Student: The target is a DUF488 domain-containing protein from Planctomycetota: MSVGIKTKSIYDEGTPGEGFRLLVMRRWPRGIRKTRIDEWDRDLSPSLGLLNDWIKKKIHFKEFKKRYVNEMRGSLQRQKIQLLAERAEKETIILLCHEEEDTYCHRKMLKELIDKCR

The starting nanobody is: DVQLVESGGGLVQPGGSLRLSCAASESISGHYSMAWYRQGPGEQRELVAVITSEGFTNYADSVKGRFTISRDNAKNMVYLLMSNLRPEDTAVYYCNRSSSGPWGQGTQVTVSS

Predicted starting complex, target first:
Amino acid sequence: MSVGIKTKSIYDEGTPGEGFRLLVMRRWPRGIRKTRIDEWDRDLSPSLGLLNDWIKKKIHFKEFKKRYVNEMRGSLQRQKIQLLAERAEKETIILLCHEEEDTYCHRKMLKELIDKCR
Amino acid sequence: DVQLVESGGGLVQPGGSLRLSCAASESISGHYSMAWYRQGPGEQRELVAVITSEGFTNYADSVKGRFTISRDNAKNMVYLLMSNLRPEDTAVYYCNRSSSGPWGQGTQVTVSS
Repeated sequence: MSVGIKTKSIYDEGTPGEGFRLLVMRRWPRGIRKTRIDEWDRDLSPSLGLLNDWIKKKIHFKEFKKRYVNEMRGSLQRQKIQLLAERAEKETIILLCHEEEDTYCHRKMLKELIDKCR
Repeated sequence: DVQLVESGGGLVQPGGSLRLSCAASESISGHYSMAWYRQGPGEQRELVAVITSEGFTNYADSVKGRFTISRDNAKNMVYLLMSNLRPEDTAVYYCNRSSSGPWGQGTQVTVSS
């Protein structure tokens, strides 16, 4: 298995030894036990306000993406992204959230941000 | 709701050392990154250090090499060892698992010049 950043739905089956399982959701996903993940990081997920605007269809994806990327410029977020980039040189990290598809999900944007720091 | 209680602050001379402690009201070890922040007089709260659930660390440039963040998973504790303190380190120090709060009372560190 190559090391690096991968993305996956929290609702897809886990594979033993698949990597460090990082949950990037604001709220805990329904039906998931704590043993399914290694770390829960709400600060790498969209803020509650941004998430609410998206869920309520107050904004389109272009604006969602712009705001999410700007939120990840916070000092805590930058430090965490830098740490993940360094770890991804040596191990596989699985970014998890509830979306089945990456196309319009912050985990893909987060993967891109981390990869830019490598 | 997780409550976080900071302690260990005080008055210290420049060049001195202090060890701050953060006690969590429930188990957060093993699943959360934890961080120390500080807020000086008239300043915005700023990140000082972060430690991941597995113990990886990163620091603000202003404290790198002088401060060490650590955690004790068995005790649900996070620590900040501050060495070679400077007057600009004077601030209320906060521990948190989130950049958005909620915030505790913090612990005051005063470095007298």

Every structure and binding outcome here is predicted rather than measured.

Numbering each chain sequentially, the binder's Ser98 in CDR3 hydrogen-bonds to target Asp43. Does Ser98Asp affect binding?

Tutor: It seems to: predicted binding improves greatly, so we carry it forward. Asp98 rests against target Arg42 and forms a salt bridge with it, which probably outweighs the repulsion from nearby Asp43.

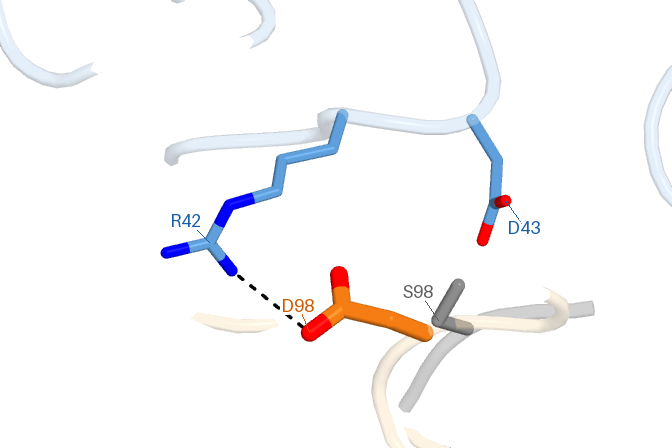
Ser98Asp beside target Arg42 and Asp43, with the old side chain gray, the new one orange and target residues blue. Each close-up shows one of several predicted models, with close polar atoms joined by dashes; the text counts only contacts that most of the models share.

Student: His31 in CDR1 hydrogen-bonds to the backbone of target Asp38 and pairs backbone to backbone with target Trp40. Would His31Ile make binding worse or better?

Tutor: Much worse in the prediction, so His31 stays. No reliable binding pose emerges. Isoleucine cannot hydrogen-bond through its side chain, and its branching near the backbone may fit poorly here.

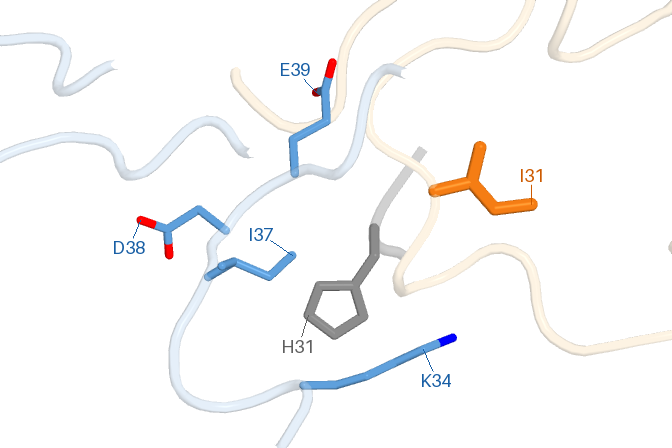
His31Ile laid onto the earlier design's pose, near target Lys34, Ile37, Asp38 and Glu39.

Student: Thr57 in CDR2 only grazes target Leu83. What happens with Thr57Ile?

Tutor: Predicted binding gets much weaker, and we keep threonine. Ile57 also just grazes Leu83, while binder Val50 loses its contact with target Lys80. These small changes don't readily explain so large a drop.

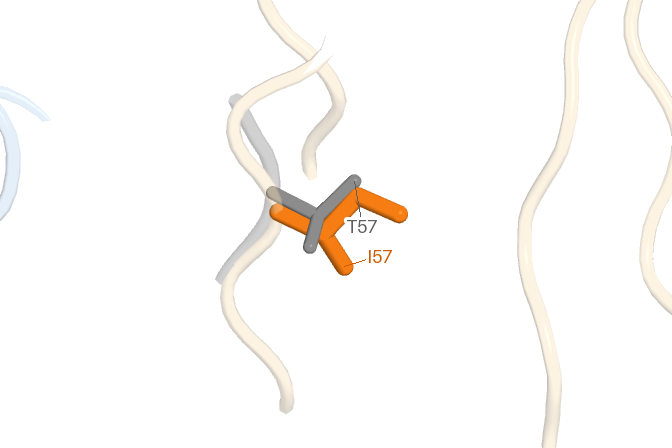
Thr57Ile, with no target residue close enough to be drawn.

Student: The next variant combines His31Val, at the position pairing with target Trp40, and Glu54Trp in CDR2. Glu54 touches the target's Phe20, forms a salt bridge with its Arg87 and lies near its Glu91. Is binding up, down or flat?

Tutor: Sharply down, by prediction, so neither is kept. The binder has no dependable placement. Valine branches like isoleucine and tryptophan cannot make the salt bridge, so either could be responsible.

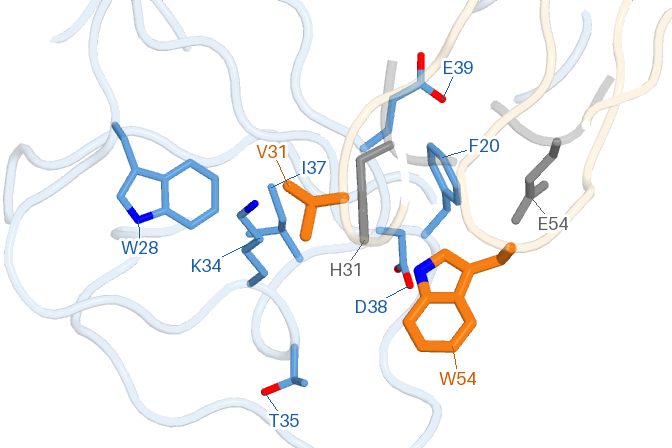
His31Val and Glu54Trp, with target residues including Phe20, Lys34, Ile37 and Glu39.

Student: Asn58 in CDR2 hydrogen-bonds to target Gln79 and lies against it and Leu83. Does Asn58Ser, together with His31Tyr beside target Asp38 and Trp40, affect binding?

Tutor: It seems to: modelled binding weakens, and both are dropped. Tyr31 keeps the backbone bond to Trp40 and leans on target Lys34 and Ile37, but lacks the Asp38 bond. Ser58 hardly reaches Gln79, and binder Val50 leaves target Lys80. A ring at binder position 31 may preserve the pose, though the two effects can't be separated.

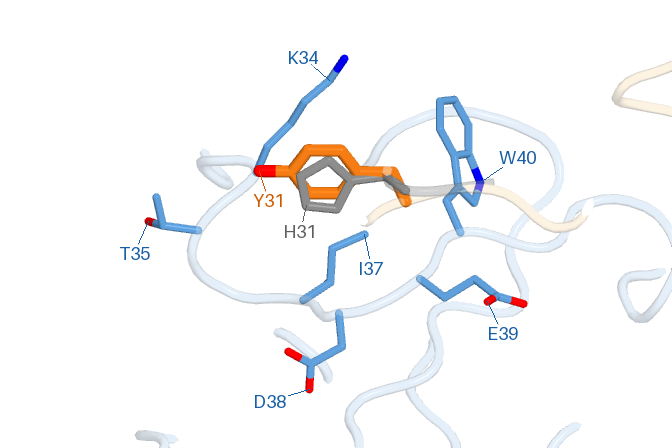
His31Tyr among target residues including Lys34, Ile37, Asp38 and Trp40.

Student: Ser53 in CDR2 sits against target Glu39, hydrogen-bonding to it through both backbone and side chain. Would Ser53Asp be worse or better?

Tutor: Far worse, the prediction says, and it is set aside. No convincing complex forms, probably because a hydroxyl that donates a hydrogen bond to Glu39 becomes a carboxylate that repels it.

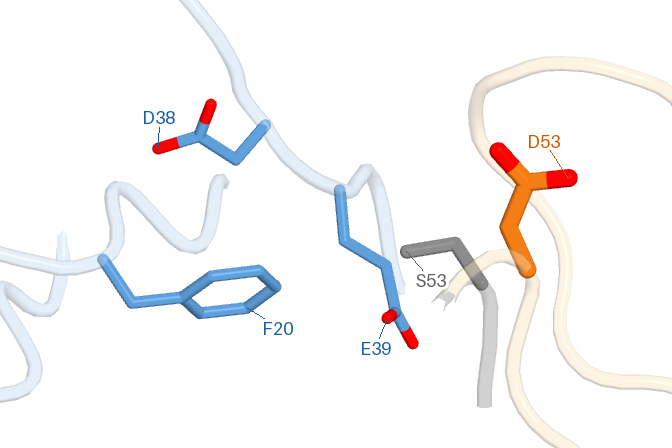
Ser53Asp with target Phe20, Asp38 and Glu39.

Student: What happens if that same partner of target Glu39 changes by Ser53Leu?

Tutor: Computed binding gets much weaker, so serine stays. Again the pose is uncertain. Leucine is uncharged, so repulsion can't explain both results. The site seems to need a small hydrogen-bond donor.

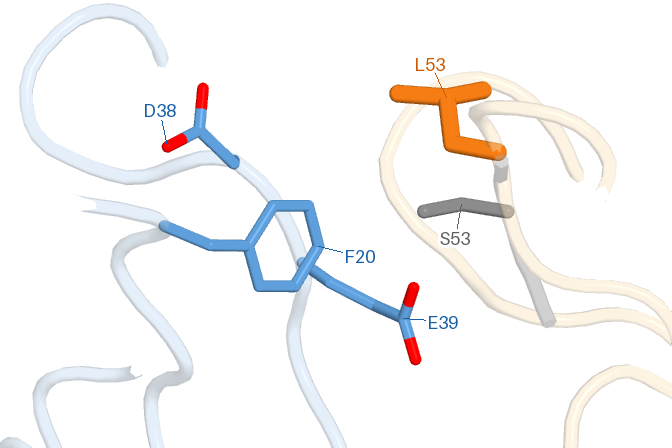
Ser53Leu with target Phe20, Asp38 and Glu39.

Student: Glu54Asp shortens the binder side chain that meets target Phe20 and Arg87, near Glu91. Up, down or flat?

Tutor: Up, in the prediction, making this the best design so far. Asp54 keeps the Phe20 contact and the Arg87 salt bridge, and now neighbours target Glu39 instead of Glu91. Binder Ser33 switches a hydrogen bond from target Glu39 to Lys80, while binder Asn58 comes off target Leu83. The shorter acid may let the loops settle more favorably.

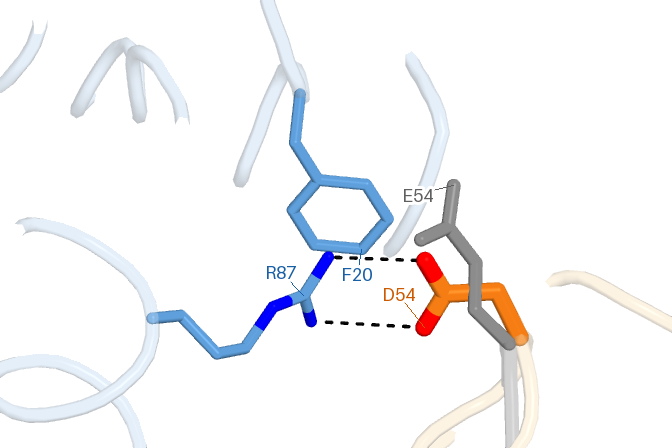
Glu54Asp with target Phe20 and Arg87.

Student: In this design, binder His31 touches target Ile37 and still pairs with the Trp40 backbone. Does His31Ile affect binding in this setting?

Tutor: It seems to: predicted binding weakens greatly, and histidine remains. There is again no trustworthy pose. Although the Trp40 bond uses only backbone atoms, side-chain shape apparently matters.

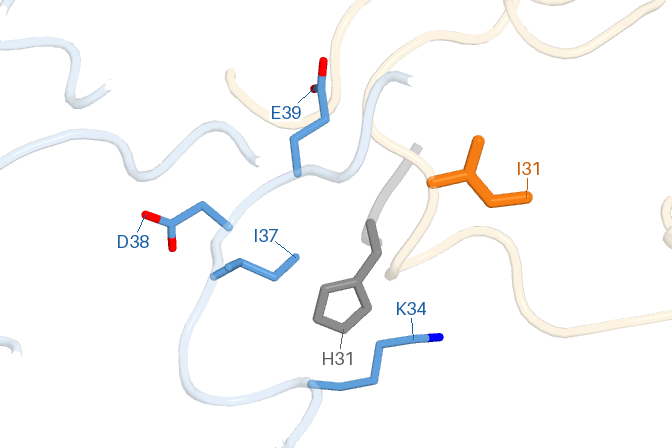
His31Ile laid onto the earlier design's pose, beside target Lys34, Ile37, Asp38 and Glu39.

Student: Val50 in CDR2 rests against target Lys80. Would Val50Thr make things worse or better?

Tutor: Much worse, as modelled, so we keep valine. Thr50 only brushes target Leu76 and Gln79. Binder Ser33 swings from target Lys80 back to Glu39, binder Asn58 loses a hydrogen bond to Gln79, and binder Ser53 gains one to the target's Asp38 backbone. Threonine is about valine's size, so its polarity is the likely problem.

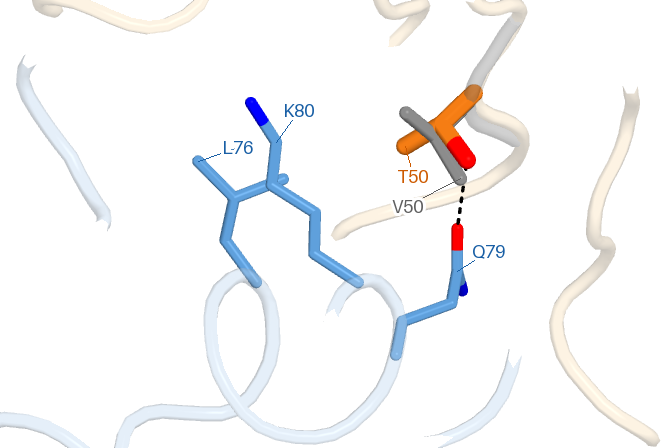
Val50Thr with target Leu76, Gln79 and Lys80.

Student: Ser99 in CDR3 holds target Asp43 through backbone and side-chain hydrogen bonds. What happens with Ser99Gly?

Tutor: Binding is expected to get far weaker, and the variant is dropped. Gly99 loses both bonds, merely skimming target Asp43 and Leu76. Binder Asp98 gains a salt bridge to target Lys80 but nears target Asp41, and binder Ser33 trades Lys80 for Glu39. Losing the hydroxyl and loosening the loop probably both cost something.

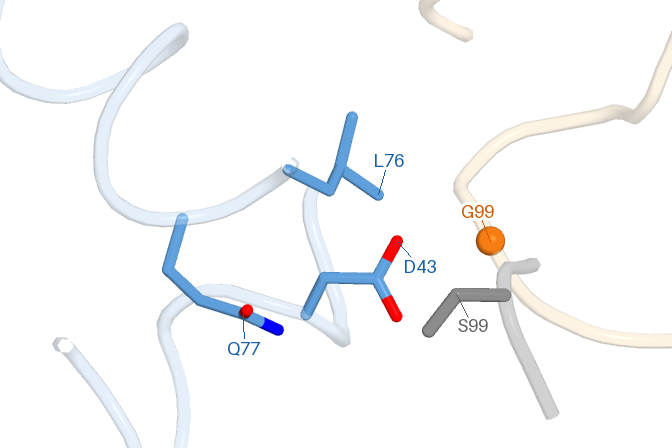
Ser99Gly with target Asp43, Leu76 and Gln77.

Student: Phe56 in CDR2 lies across target Leu83 and Arg87. Is Phe56Glu up, down or flat?

Tutor: Far down, by prediction, so phenylalanine stays. Glu56 still touches both, but brings negative charge near target Glu91. The binder loses Val50's contact with target Lys80 and an Asn58 bond to target Gln79, while its Ser53 gains a bond to the target's Asp38 backbone. An acid probably suits this partly greasy patch poorly, even with an arginine nearby.

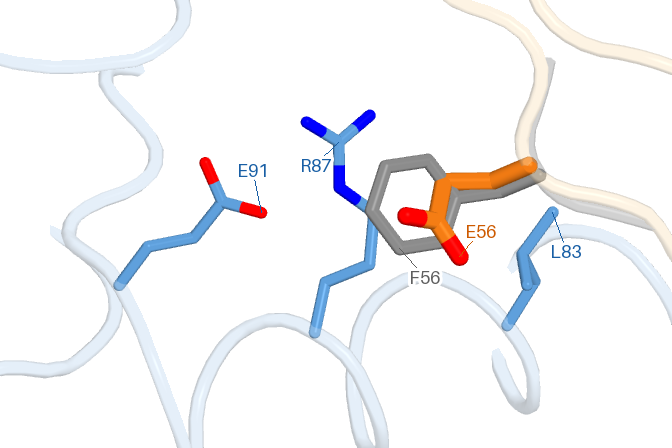
Phe56Glu with target Leu83, Arg87 and Glu91.

Student: Tyr32 in CDR1 leans on target Trp40, and binder Asp98 pairs with target Arg42, near Asp43. Does Tyr32Pro with Asp98Asn affect binding?

Tutor: It seems to: computed binding weakens severely, and neither is retained. No credible pose remains. Proline removes the aromatic ring and may distort the backbone, while asparagine removes the charge. We can't tell which matters more.

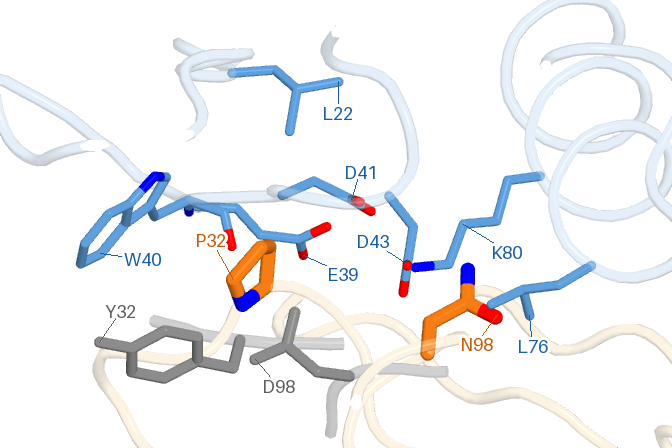
Tyr32Pro and Asp98Asn laid onto the earlier design's pose, with target residues including Trp40, Asp41 and Asp43.

Student: Ser33 in CDR1 hydrogen-bonds to target Asp41 and Lys80, and binder Phe56 covers target Leu83 and Arg87. Would Ser33Asp with Phe56Tyr be worse or better?

Tutor: Far worse in the prediction, so both are discarded. The binder can't be placed with confidence. Asp33 might repel Asp41, but tyrosine's added hydroxyl could also contribute.

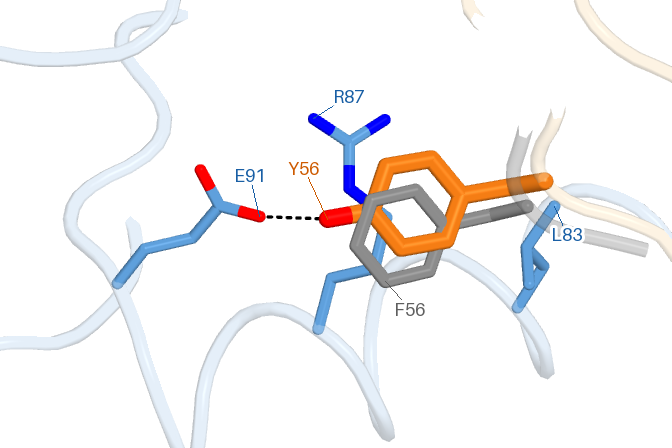
Phe56Tyr with target Leu83, Arg87 and Glu91.

Student: Binder Asn58 now hydrogen-bonds to both the backbone and side chain of target Gln79. What happens with Asn58His?

Tutor: Predicted binding gets weaker, and asparagine stays. His58 presses against target Gln79, Gln82 and Leu83 without those bonds. Binder Tyr37 reaches target Leu76, binder Val50 and Thr52 reach Leu83, and Val50 leaves target Lys80. The added packing apparently doesn't repay what is lost.

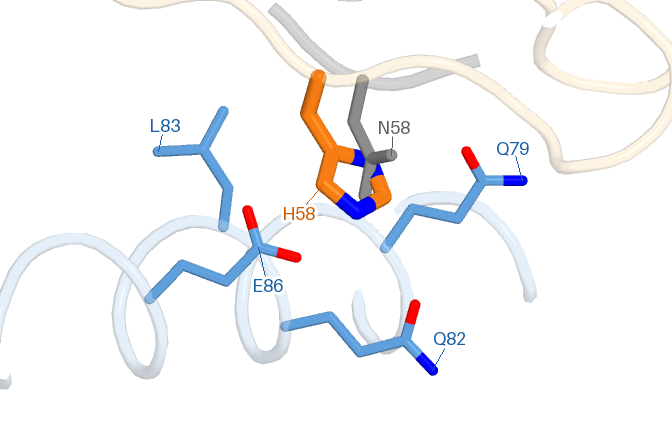
Asn58His with target Gln79, Gln82, Leu83 and Glu86.

Student: In CDR3, Ser99 bonds to target Asp43, while Ser100 has no consistent target contact. Is Ser99Thr with Ser100Asp up, down or flat?

Tutor: Up, as predicted binding goes, and both are kept. Thr99 preserves the hydrogen bonds and adds packing against Asp43, while Asp100 forms a salt bridge with target Arg26. Either or both could supply the gain.

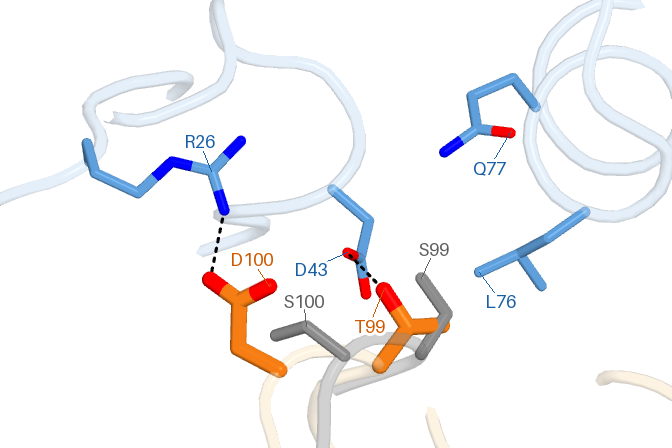
Ser99Thr and Ser100Asp with target Arg26, Asp43, Leu76 and Gln77.

Student: Which design is best overall?

Tutor: The one carrying Glu54Asp, Ser98Asp, Ser99Thr and Ser100Asp. It has a confidently modelled interface and is predicted to bind far better than the start.

Its sequence is: DVQLVESGGGLVQPGGSLRLSCAASESISGHYSMAWYRQGPGEQRELVAVITSDGFTNYADSVKGRFTISRDNAKNMVYLLMSNLRPEDTAVYYCNRDTDGPWGQGTQVTVSS

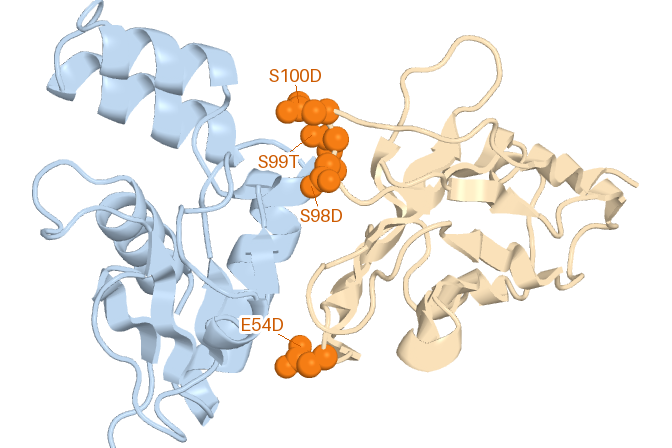
The final complex, with the target pale blue, the binder pale orange and side chains that differ from the start as orange spheres.

Student: What does this target want from a binder?

Tutor: The predictions favor aspartates facing the target's arginines: binder position 98 with Arg42, 54 with Arg87 and, less certainly, 100 with Arg26. Facing the target's acids, they favor small hydroxyl side chains: serine at 53 for Glu39, serine or threonine at 99 for Asp43, and probably serine at 33 for Asp41 and neighbouring Lys80.

Along the target's helix, they favor the binder's nonpolar Val50 against Leu76 and Lys80, its Phe56 against Leu83 and Arg87, and its Asn58 bonding to Gln79. Framework Leu47 also sits there, though no variant tests it. Beside target Trp40, they favor keeping binder His31 and probably Tyr32.

They argue against isoleucine at binder positions 31 and 57, a polar replacement at 50, acids at 53 or 56, bulk at 53 and glycine at 99. Added negative charge seems to help only where it can form a salt bridge without sacrificing an important contact.